The target is a VapC family toxin of a type II toxin-antitoxin system from Hyphomicrobiales.

Target sequence: MTLYLLDENVIRELRAGGNTNVQKWIASVDDSALRLSVATLFEKRRGAEMLKRSDPKRSAIILASITALERAFVDRIIPVDQPVVEAWTRMLGVKNKDRWDLALAATARRCIISCSSRAT

Starting nanobody, numbered sequentially along the chain: QVQLQESGGGLVQAGGSLRLSCAASGRTDSIYGMGWFRKAPGKEREFVAAIKRLFDLIYYADSVKGRFAFSRDNAKNTVYLQMNSLKPEDTAVYYCVADLTGKGSLLRESSYDYWGQGTQVTVSS

Predicted starting complex, target first:
Amino acid sequence: MTLYLLDENVIRELRAGGNTNVQKWIASVDDSALRLSVATLFEKRRGAEMLKRSDPKRSAIILASITALERAFVDRIIPVDQPVVEAWTRMLGVKNKDRWDLALAATARRCIISCSSRAT
Amino acid sequence: QVQLQESGGGLVQAGGSLRLSCAASGRTDSIYGMGWFRKAPGKEREFVAAIKRLFDLIYYADSVKGRFAFSRDNAKNTVYLQMNSLKPEDTAVYYCVADLTGKGSLLRESSYDYWGQGTQVTVSS
């Protein structure tokens, strides 16, 4: 079974008015195949923190969406564990330090190896 | 087990409106998704609209999008299909469906374990 790691761009399109192939795709997939990374949740929380003073209404909306995601993906949230850290460190190499955008890619590599019996 | 009871079907002139209701009873706390399929004479059953628990995503068939509105009342375990701007080609038996597992596609008949008895909608020209 193919597993899918959702990112914020896909999640954003699932609201009303996001009339794209993304919504048809989500309607057609088995929900048990969907995964969410703690790195995605971290980026959303950081975004809400950055908005607390300048746009507190939007900050609160983001925090509510994080709560909804956590409830929807119980047991399907991929942590930053040792395999993810090892993949993440390899991707960082000597180029950039502390890039959270690479944590999503490292999580996907771990998920293929660990989360799907059909990945290999 | 889950039981589904449709209501609200009938005869209406083209351009008119109807509202279908589907009340669920039984083990309703386990329902993952609910929706509507329809069967027109001489055609196979086709997907109309459904909601899935994940993201509360409501999805419509292209043929009804913009004309039909799906809604849900969780307190009553009831879903509704508001059908506006009805056309003769909307004439069909409409079936309420329920999915308990969240496995498979919302768009496929085989994803739904429970089916209502159907309610007839007839749109005259």

All structures and binding outcomes here were computed, and none was measured in an assay.

For the first variant, with asparagine in place of Lys103 in the binder's CDR3, predicted binding held steady. The lysine had rested against the target's Asp30, while asparagine only grazed Asp30 and Ser32. The positive charge apparently added little, and the starting design remained the parent.

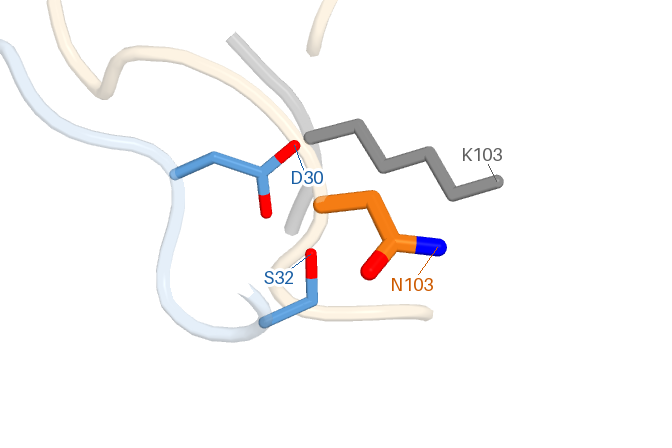
Asparagine in place of Lys103 near target Asp30 and Ser32, with the old side chain gray, the new one orange and the target blue. Only one of the repeated predictions is pictured each time, with dashes for its possible hydrogen bonds; the text goes by what most predictions agree on, which may be fewer bonds.

With tyrosines in place of both Lys52 and Leu54 in CDR2, modeled binding appeared essentially unaffected. Lys52 had formed a salt bridge with the target's Asp31 and hydrogen bonds to its backbone at Ile26 and Val29. Tyr52 kept the bond to Ile26, while Tyr54 hydrogen-bonded to Asp31 and lay against the target's Ala72 and Phe73. Gains may have offset losses, and neither edit was kept.

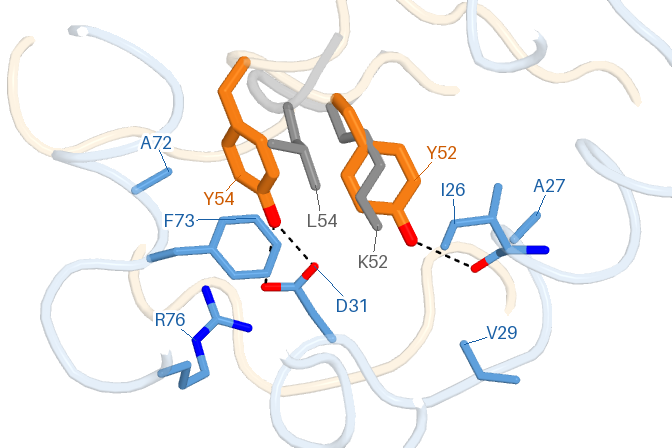
Tyrosines in place of Lys52 and Leu54 near target Ile26, Asp31 and Phe73, with the old binder laid onto the new pose.

What histidine in place of Ser105 and isoleucine in place of Leu106 did to predicted binding was strengthen it. In CDR3, the serine had simply touched the target's Ser28, whereas histidine hydrogen-bonded to that residue's backbone and reached Asp30. Isoleucine preserved leucine's side-chain contact and backbone hydrogen bond with the target's Ala27. The new bond is a plausible contributor, though the edits came together. Both went into the new parent.

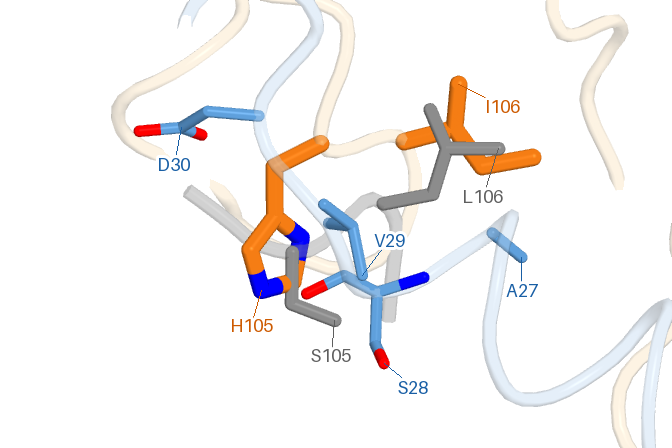
Histidine in place of Ser105 and isoleucine in place of Leu106, beside target Ala27, Ser28 and Asp30.

The variant with threonine in place of Arg108 was predicted to bind far less tightly than the parent. This CDR3 arginine had formed a salt bridge with the target's Asp30, and the short, neutral threonine found no lasting partner. Losing that charge pair probably explained much of the drop, and the edit was discarded.

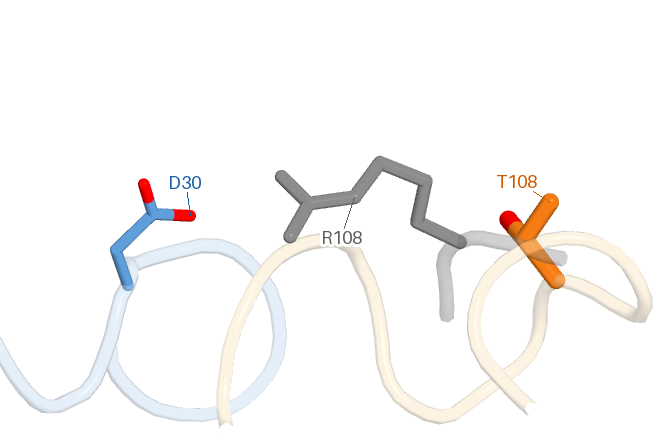
Threonine in place of Arg108, shown with target Asp30.

When phenylalanine in place of Lys52 and asparagine in place of Arg108 were modeled, the complex was destabilized. Phe52 lay against the target's Ile26, Asp31 and Leu34, but its ring could supply neither lysine's hydrogen bonds nor its charge. Asn108 made no consistent contact. The salt bridges to both target aspartates were gone, though each edit's share of the cost was unclear. The parent stayed.

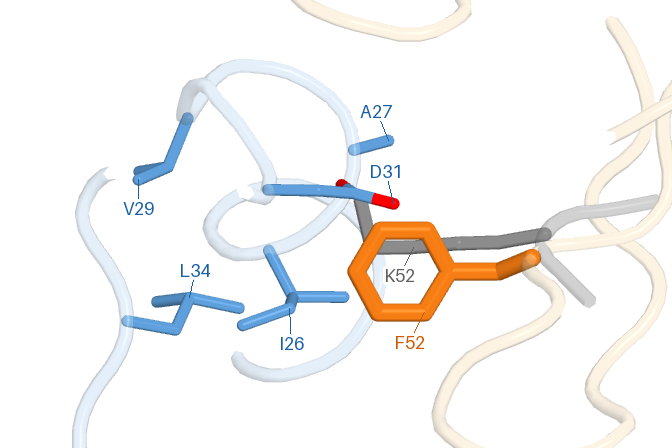
Phenylalanine in place of Lys52, among target Ile26, Asp31 and Leu34.

Aspartate in place of Leu57 greatly weakened predicted binding and was not kept. This CDR2 leucine had leaned on Gln23 in a target helix, close to the nonpolar Leu14 and Ile26. The variant could not be placed reliably on the target, so its contacts were unknown, but stripping water from a carboxylate in such surroundings would likely be costly.

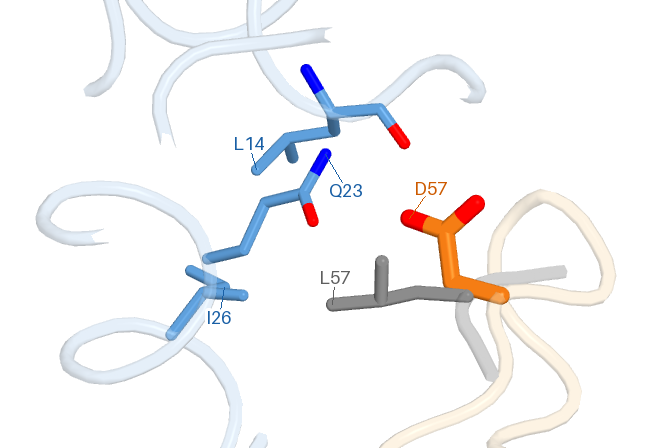
Aspartate in place of Leu57 near target Leu14, Gln23 and Ile26, with the variant laid onto the earlier design's pose.

For histidine in place of Tyr59, computed binding was about level with the parent's. The CDR2 tyrosine had stretched across the target's Gln23, Lys24 and Ala27, and histidine still covered Lys24 and Ala27. A smaller flat ring seemed adequate on this helix, but offered no advantage, so tyrosine remained.

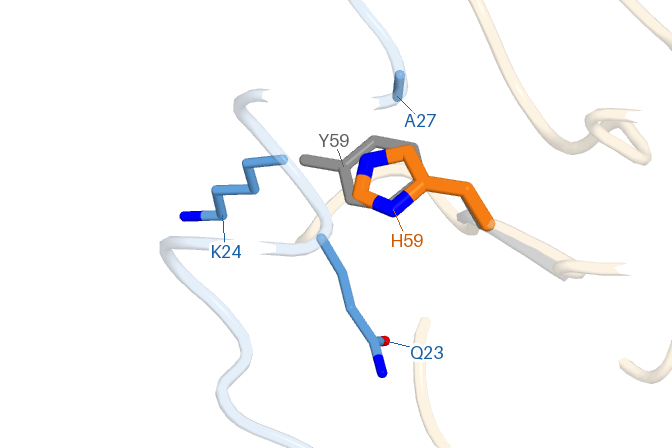
Histidine in place of Tyr59, alongside target Gln23, Lys24 and Ala27.

In the presence of valine in place of Phe55, predicted binding appeared enhanced. The CDR2 phenylalanine had sat among the target's Leu6, Leu14, Ile26 and Leu34. Valine retained Leu14 and Ile26 and picked up Phe73. Elsewhere, the binder's Leu54 reached the target's Leu34, and framework Lys65 gained a hydrogen bond to the target's Thr20. A compact nonpolar group may have let the binder settle more comfortably into this hydrophobic patch. This variant became the parent.

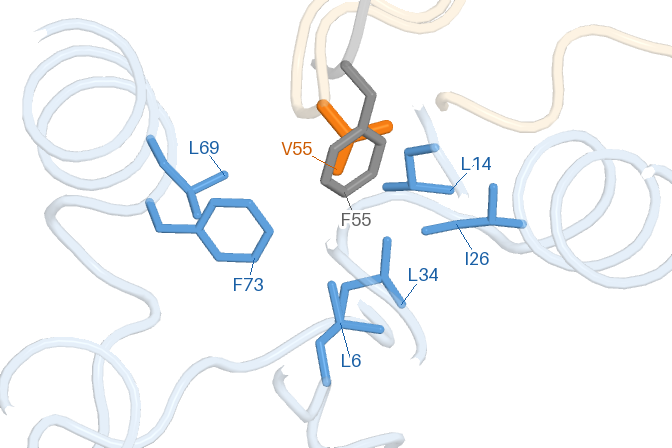
Valine in place of Phe55, surrounded by target Leu6, Leu14, Ile26, Leu34, Leu69 and Phe73.

What threonine in place of Val55 did to modeled binding was weaken it sharply, and no dependable binding geometry emerged. Threonine has nearly valine's shape, with a hydroxyl replacing a methyl. That suggests the patch formed by the target's Leu14, Ile26 and Phe73 needed nonpolar character as well as a good fit. Valine stayed.

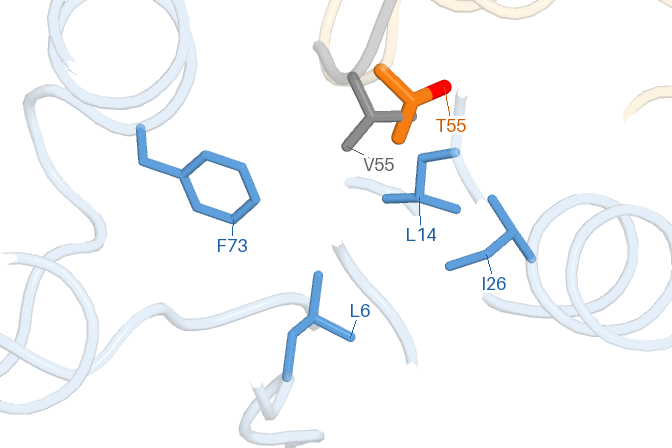
Threonine in place of Val55, with target Leu6, Leu14, Ile26 and Phe73.

The variant with proline in place of Gly104 was expected to bind much less tightly. The CDR3 glycine had only brushed the target's Ala27, Val29 and Asp31. Proline made contact with the target's Asp30, but the binder's His105 lost its hydrogen bond to Ser28 and its Leu107 left Ala27. Glycine may permit a loop shape that rigid proline cannot adopt, and it was retained.

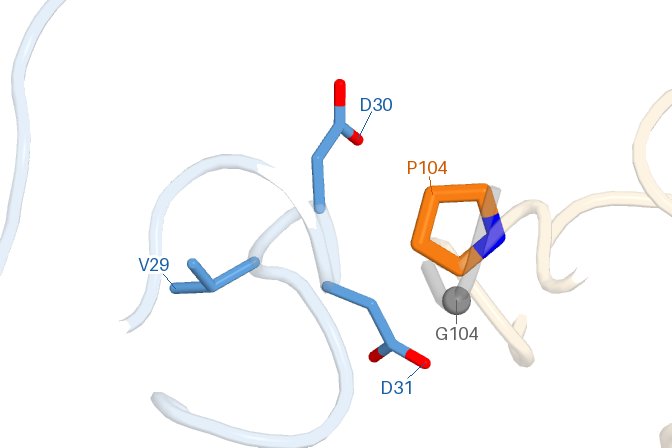
Proline in place of Gly104, next to target Val29, Asp30 and Asp31.

When valine in place of Tyr59 was modeled, the complex became less stable. Valine just reached the target's Ala27, giving up tyrosine's contacts with Gln23 and Lys24, and the binder's Lys65 lost its bond to Thr20. Unlike histidine, valine was probably too short to cover the helix. The edit was dropped.

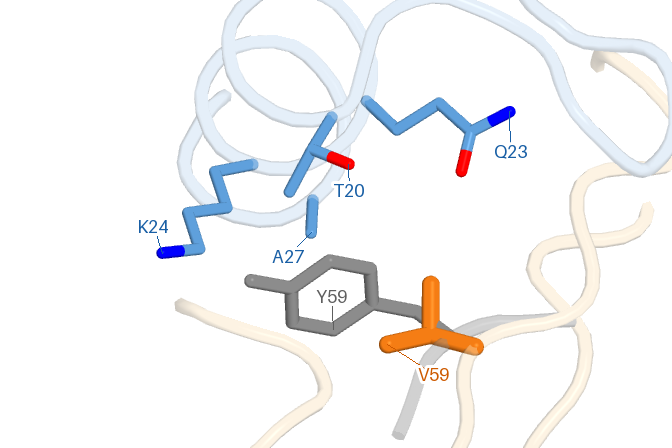
Valine in place of Tyr59, facing target Thr20, Gln23, Lys24 and Ala27.

Histidine in place of Leu57, together with threonine in place of Leu107, severely weakened predicted binding. Both leucines had touched the target's Ala27, one from CDR2 and the other from CDR3, and Leu57 had also met Gln23. More polar side chains may have suited this surface poorly, but the variant's placement was too uncertain to read and neither edit could be singled out. Both leucines stayed.

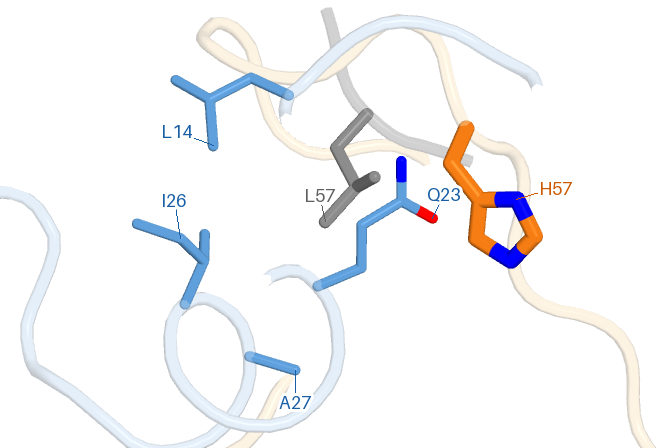
Histidine in place of Leu57, near target Leu14, Gln23, Ile26 and Ala27.

For glutamate in place of Gly104 and isoleucine in place of Leu107, computed binding was far lower. Glu104 skimmed the target's Val29, Asp30 and Asp31, and Ile107 had a looser hold on Ala27 than leucine had. The binder's Lys103 also lost its backbone hydrogen bond to Asp31. Charge repulsion or a distorted loop could be responsible, though the isoleucine may have contributed. Neither edit was carried forward.

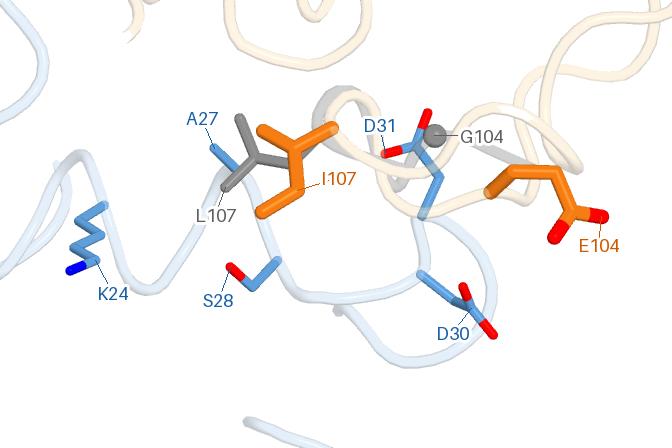
Glutamate in place of Gly104 and isoleucine in place of Leu107, with target Ala27, Asp30 and Asp31.

With serine in place of Tyr59 and glutamate in place of Lys103, modeled binding appeared greatly diminished. Serine made no sustained contact with the target helix that tyrosine had covered. Glu103 sat against the target's Asp30, and the backbone bond from this position to Asp31 disappeared. Lost coverage and neighboring negative charges were both plausible causes, and the parent stood.

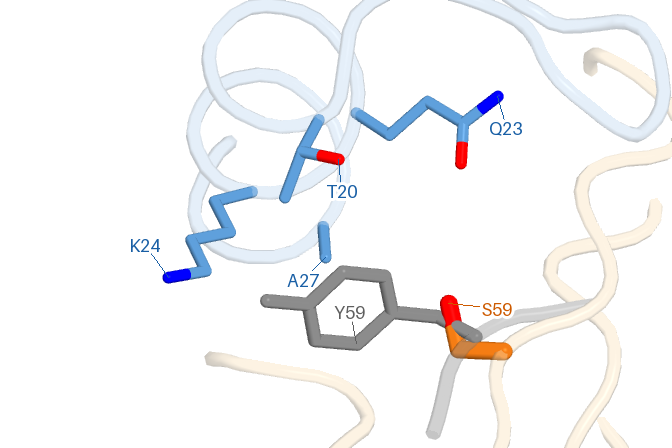
Serine in place of Tyr59, opposite target Thr20, Gln23, Lys24 and Ala27.

What phenylalanine in place of Leu54 did to predicted binding was reduce it substantially. The ring kept leucine's contacts with the target's Asp31, Leu34, Ala72 and Phe73 and added Arg76, while the binder's Val55 lost touch with Phe73. These contacts hardly explained so large a drop. Tyrosine had been tolerated here, albeit with different neighbors, so bulk alone was no clear answer. Leucine was kept.

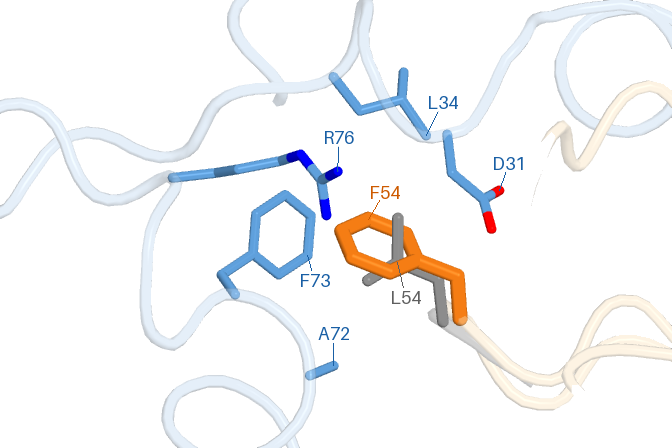
Phenylalanine in place of Leu54, among target Asp31, Leu34, Ala72, Phe73 and Arg76.

The variant with arginines in place of both Leu54 and Leu57 was predicted to bind far more weakly, and it found no convincing position on the target. The leucines had covered largely nonpolar surface, including the target's Leu34, Phe73 and Ala27. Long, charged side chains probably suited that surface badly, though either edit might have dominated. Both were set aside.

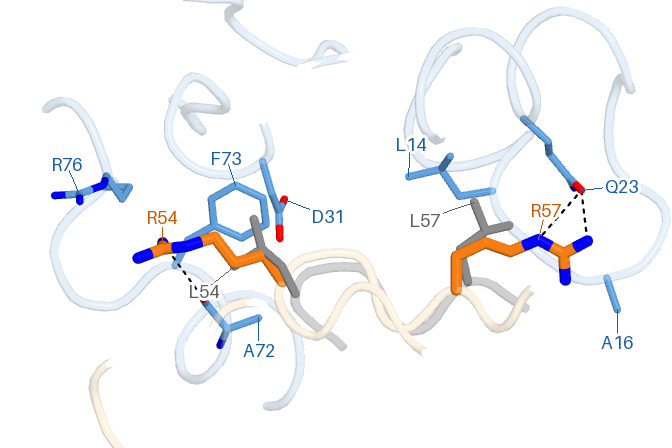
Arginines in place of Leu54 and Leu57, with target Leu14, Gln23, Asp31, Phe73 and Arg76.

When asparagine in place of Leu54 was modeled, the complex was strongly destabilized. Asparagine still met the target's Asp31, Ala72 and Phe73 and gained a hydrogen bond to Arg76, but it no longer reached Leu34. The new bond apparently could not make up for leucine's nonpolar fit, so the parent was unchanged.

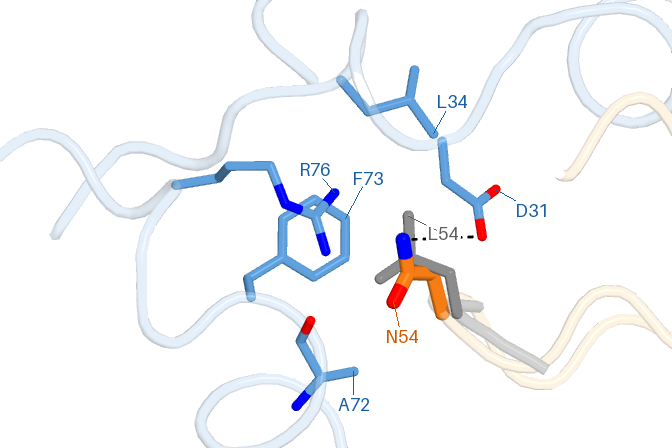
Asparagine in place of Leu54, beside target Asp31, Leu34, Ala72, Phe73 and Arg76.

Threonine in place of His105 weakened predicted binding and was not adopted. It still touched the target's Ser28 but lacked histidine's hydrogen bond to the backbone there, and the binder's Lys52 and Lys103 lost bonds to the target's Ile26 and Asp31, respectively. Since serine had also missed the Ser28 bond, histidine's longer reach likely mattered.

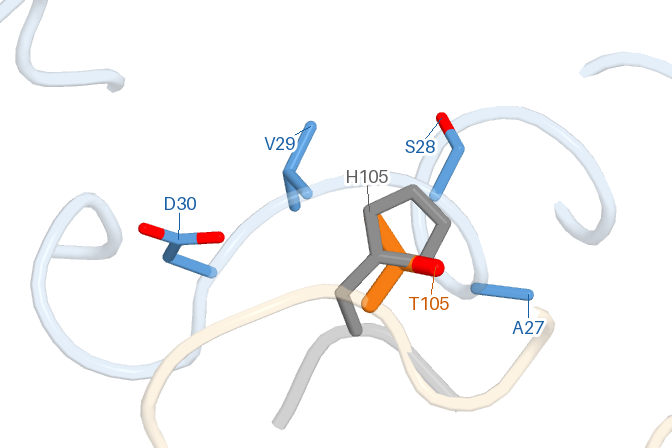
Threonine in place of His105, near target Ala27, Ser28, Val29 and Asp30.

The best design overall carried valine in place of Phe55, histidine in place of Ser105 and isoleucine in place of Leu106. It was predicted to bind far better than the starting nanobody, with moderate confidence in the modeled interface.

Final sequence: QVQLQESGGGLVQAGGSLRLSCAASGRTDSIYGMGWFRKAPGKEREFVAAIKRLVDLIYYADSVKGRFAFSRDNAKNTVYLQMNSLKPEDTAVYYCVADLTGKGHILRESSYDYWGQGTQVTVSS

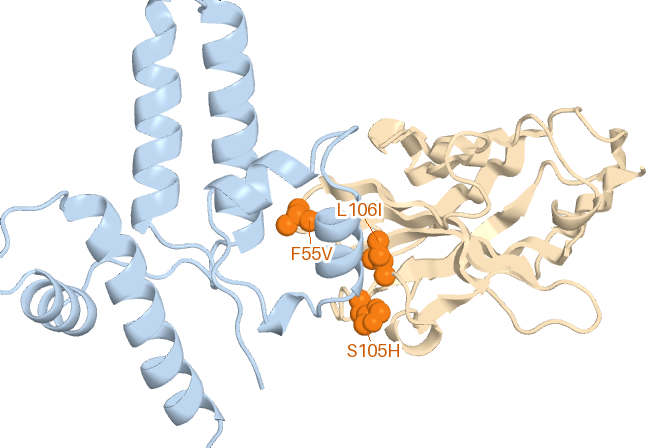
The whole final complex, with the target pale blue, the binder pale orange and the side chains that differ from the start as orange spheres.

Against this target, the predictions favor a nonpolar CDR2 core: leucine at binder position 54 and a small hydrophobic residue such as valine at 55, together covering the target's Leu14, Ile26, Leu34 and Phe73. Along the target helix from Gln23 to Ala27, they favor leucine at 57 and a flat ring, tyrosine or histidine, at 59.

Around the target's Ser28, Asp30 and Asp31, the favored CDR3 has glycine at 104, histidine at 105 to reach the backbone, aliphatic residues at 106 and 107 against Ala27, and arginine at 108 to pair with Asp30. The binder's Lys52 pairs with Asp31, although tyrosines at 52 and 54 together did about as well in the starting design.

The predictions argue against small polar or charged residues at 54, 55 and 57, phenylalanine at 54, short side chains at 59, proline at 104 and the loss of Arg108. With less certainty, since those edits came in pairs, they also discourage placing acidic residues beside the target's Asp30 and Asp31.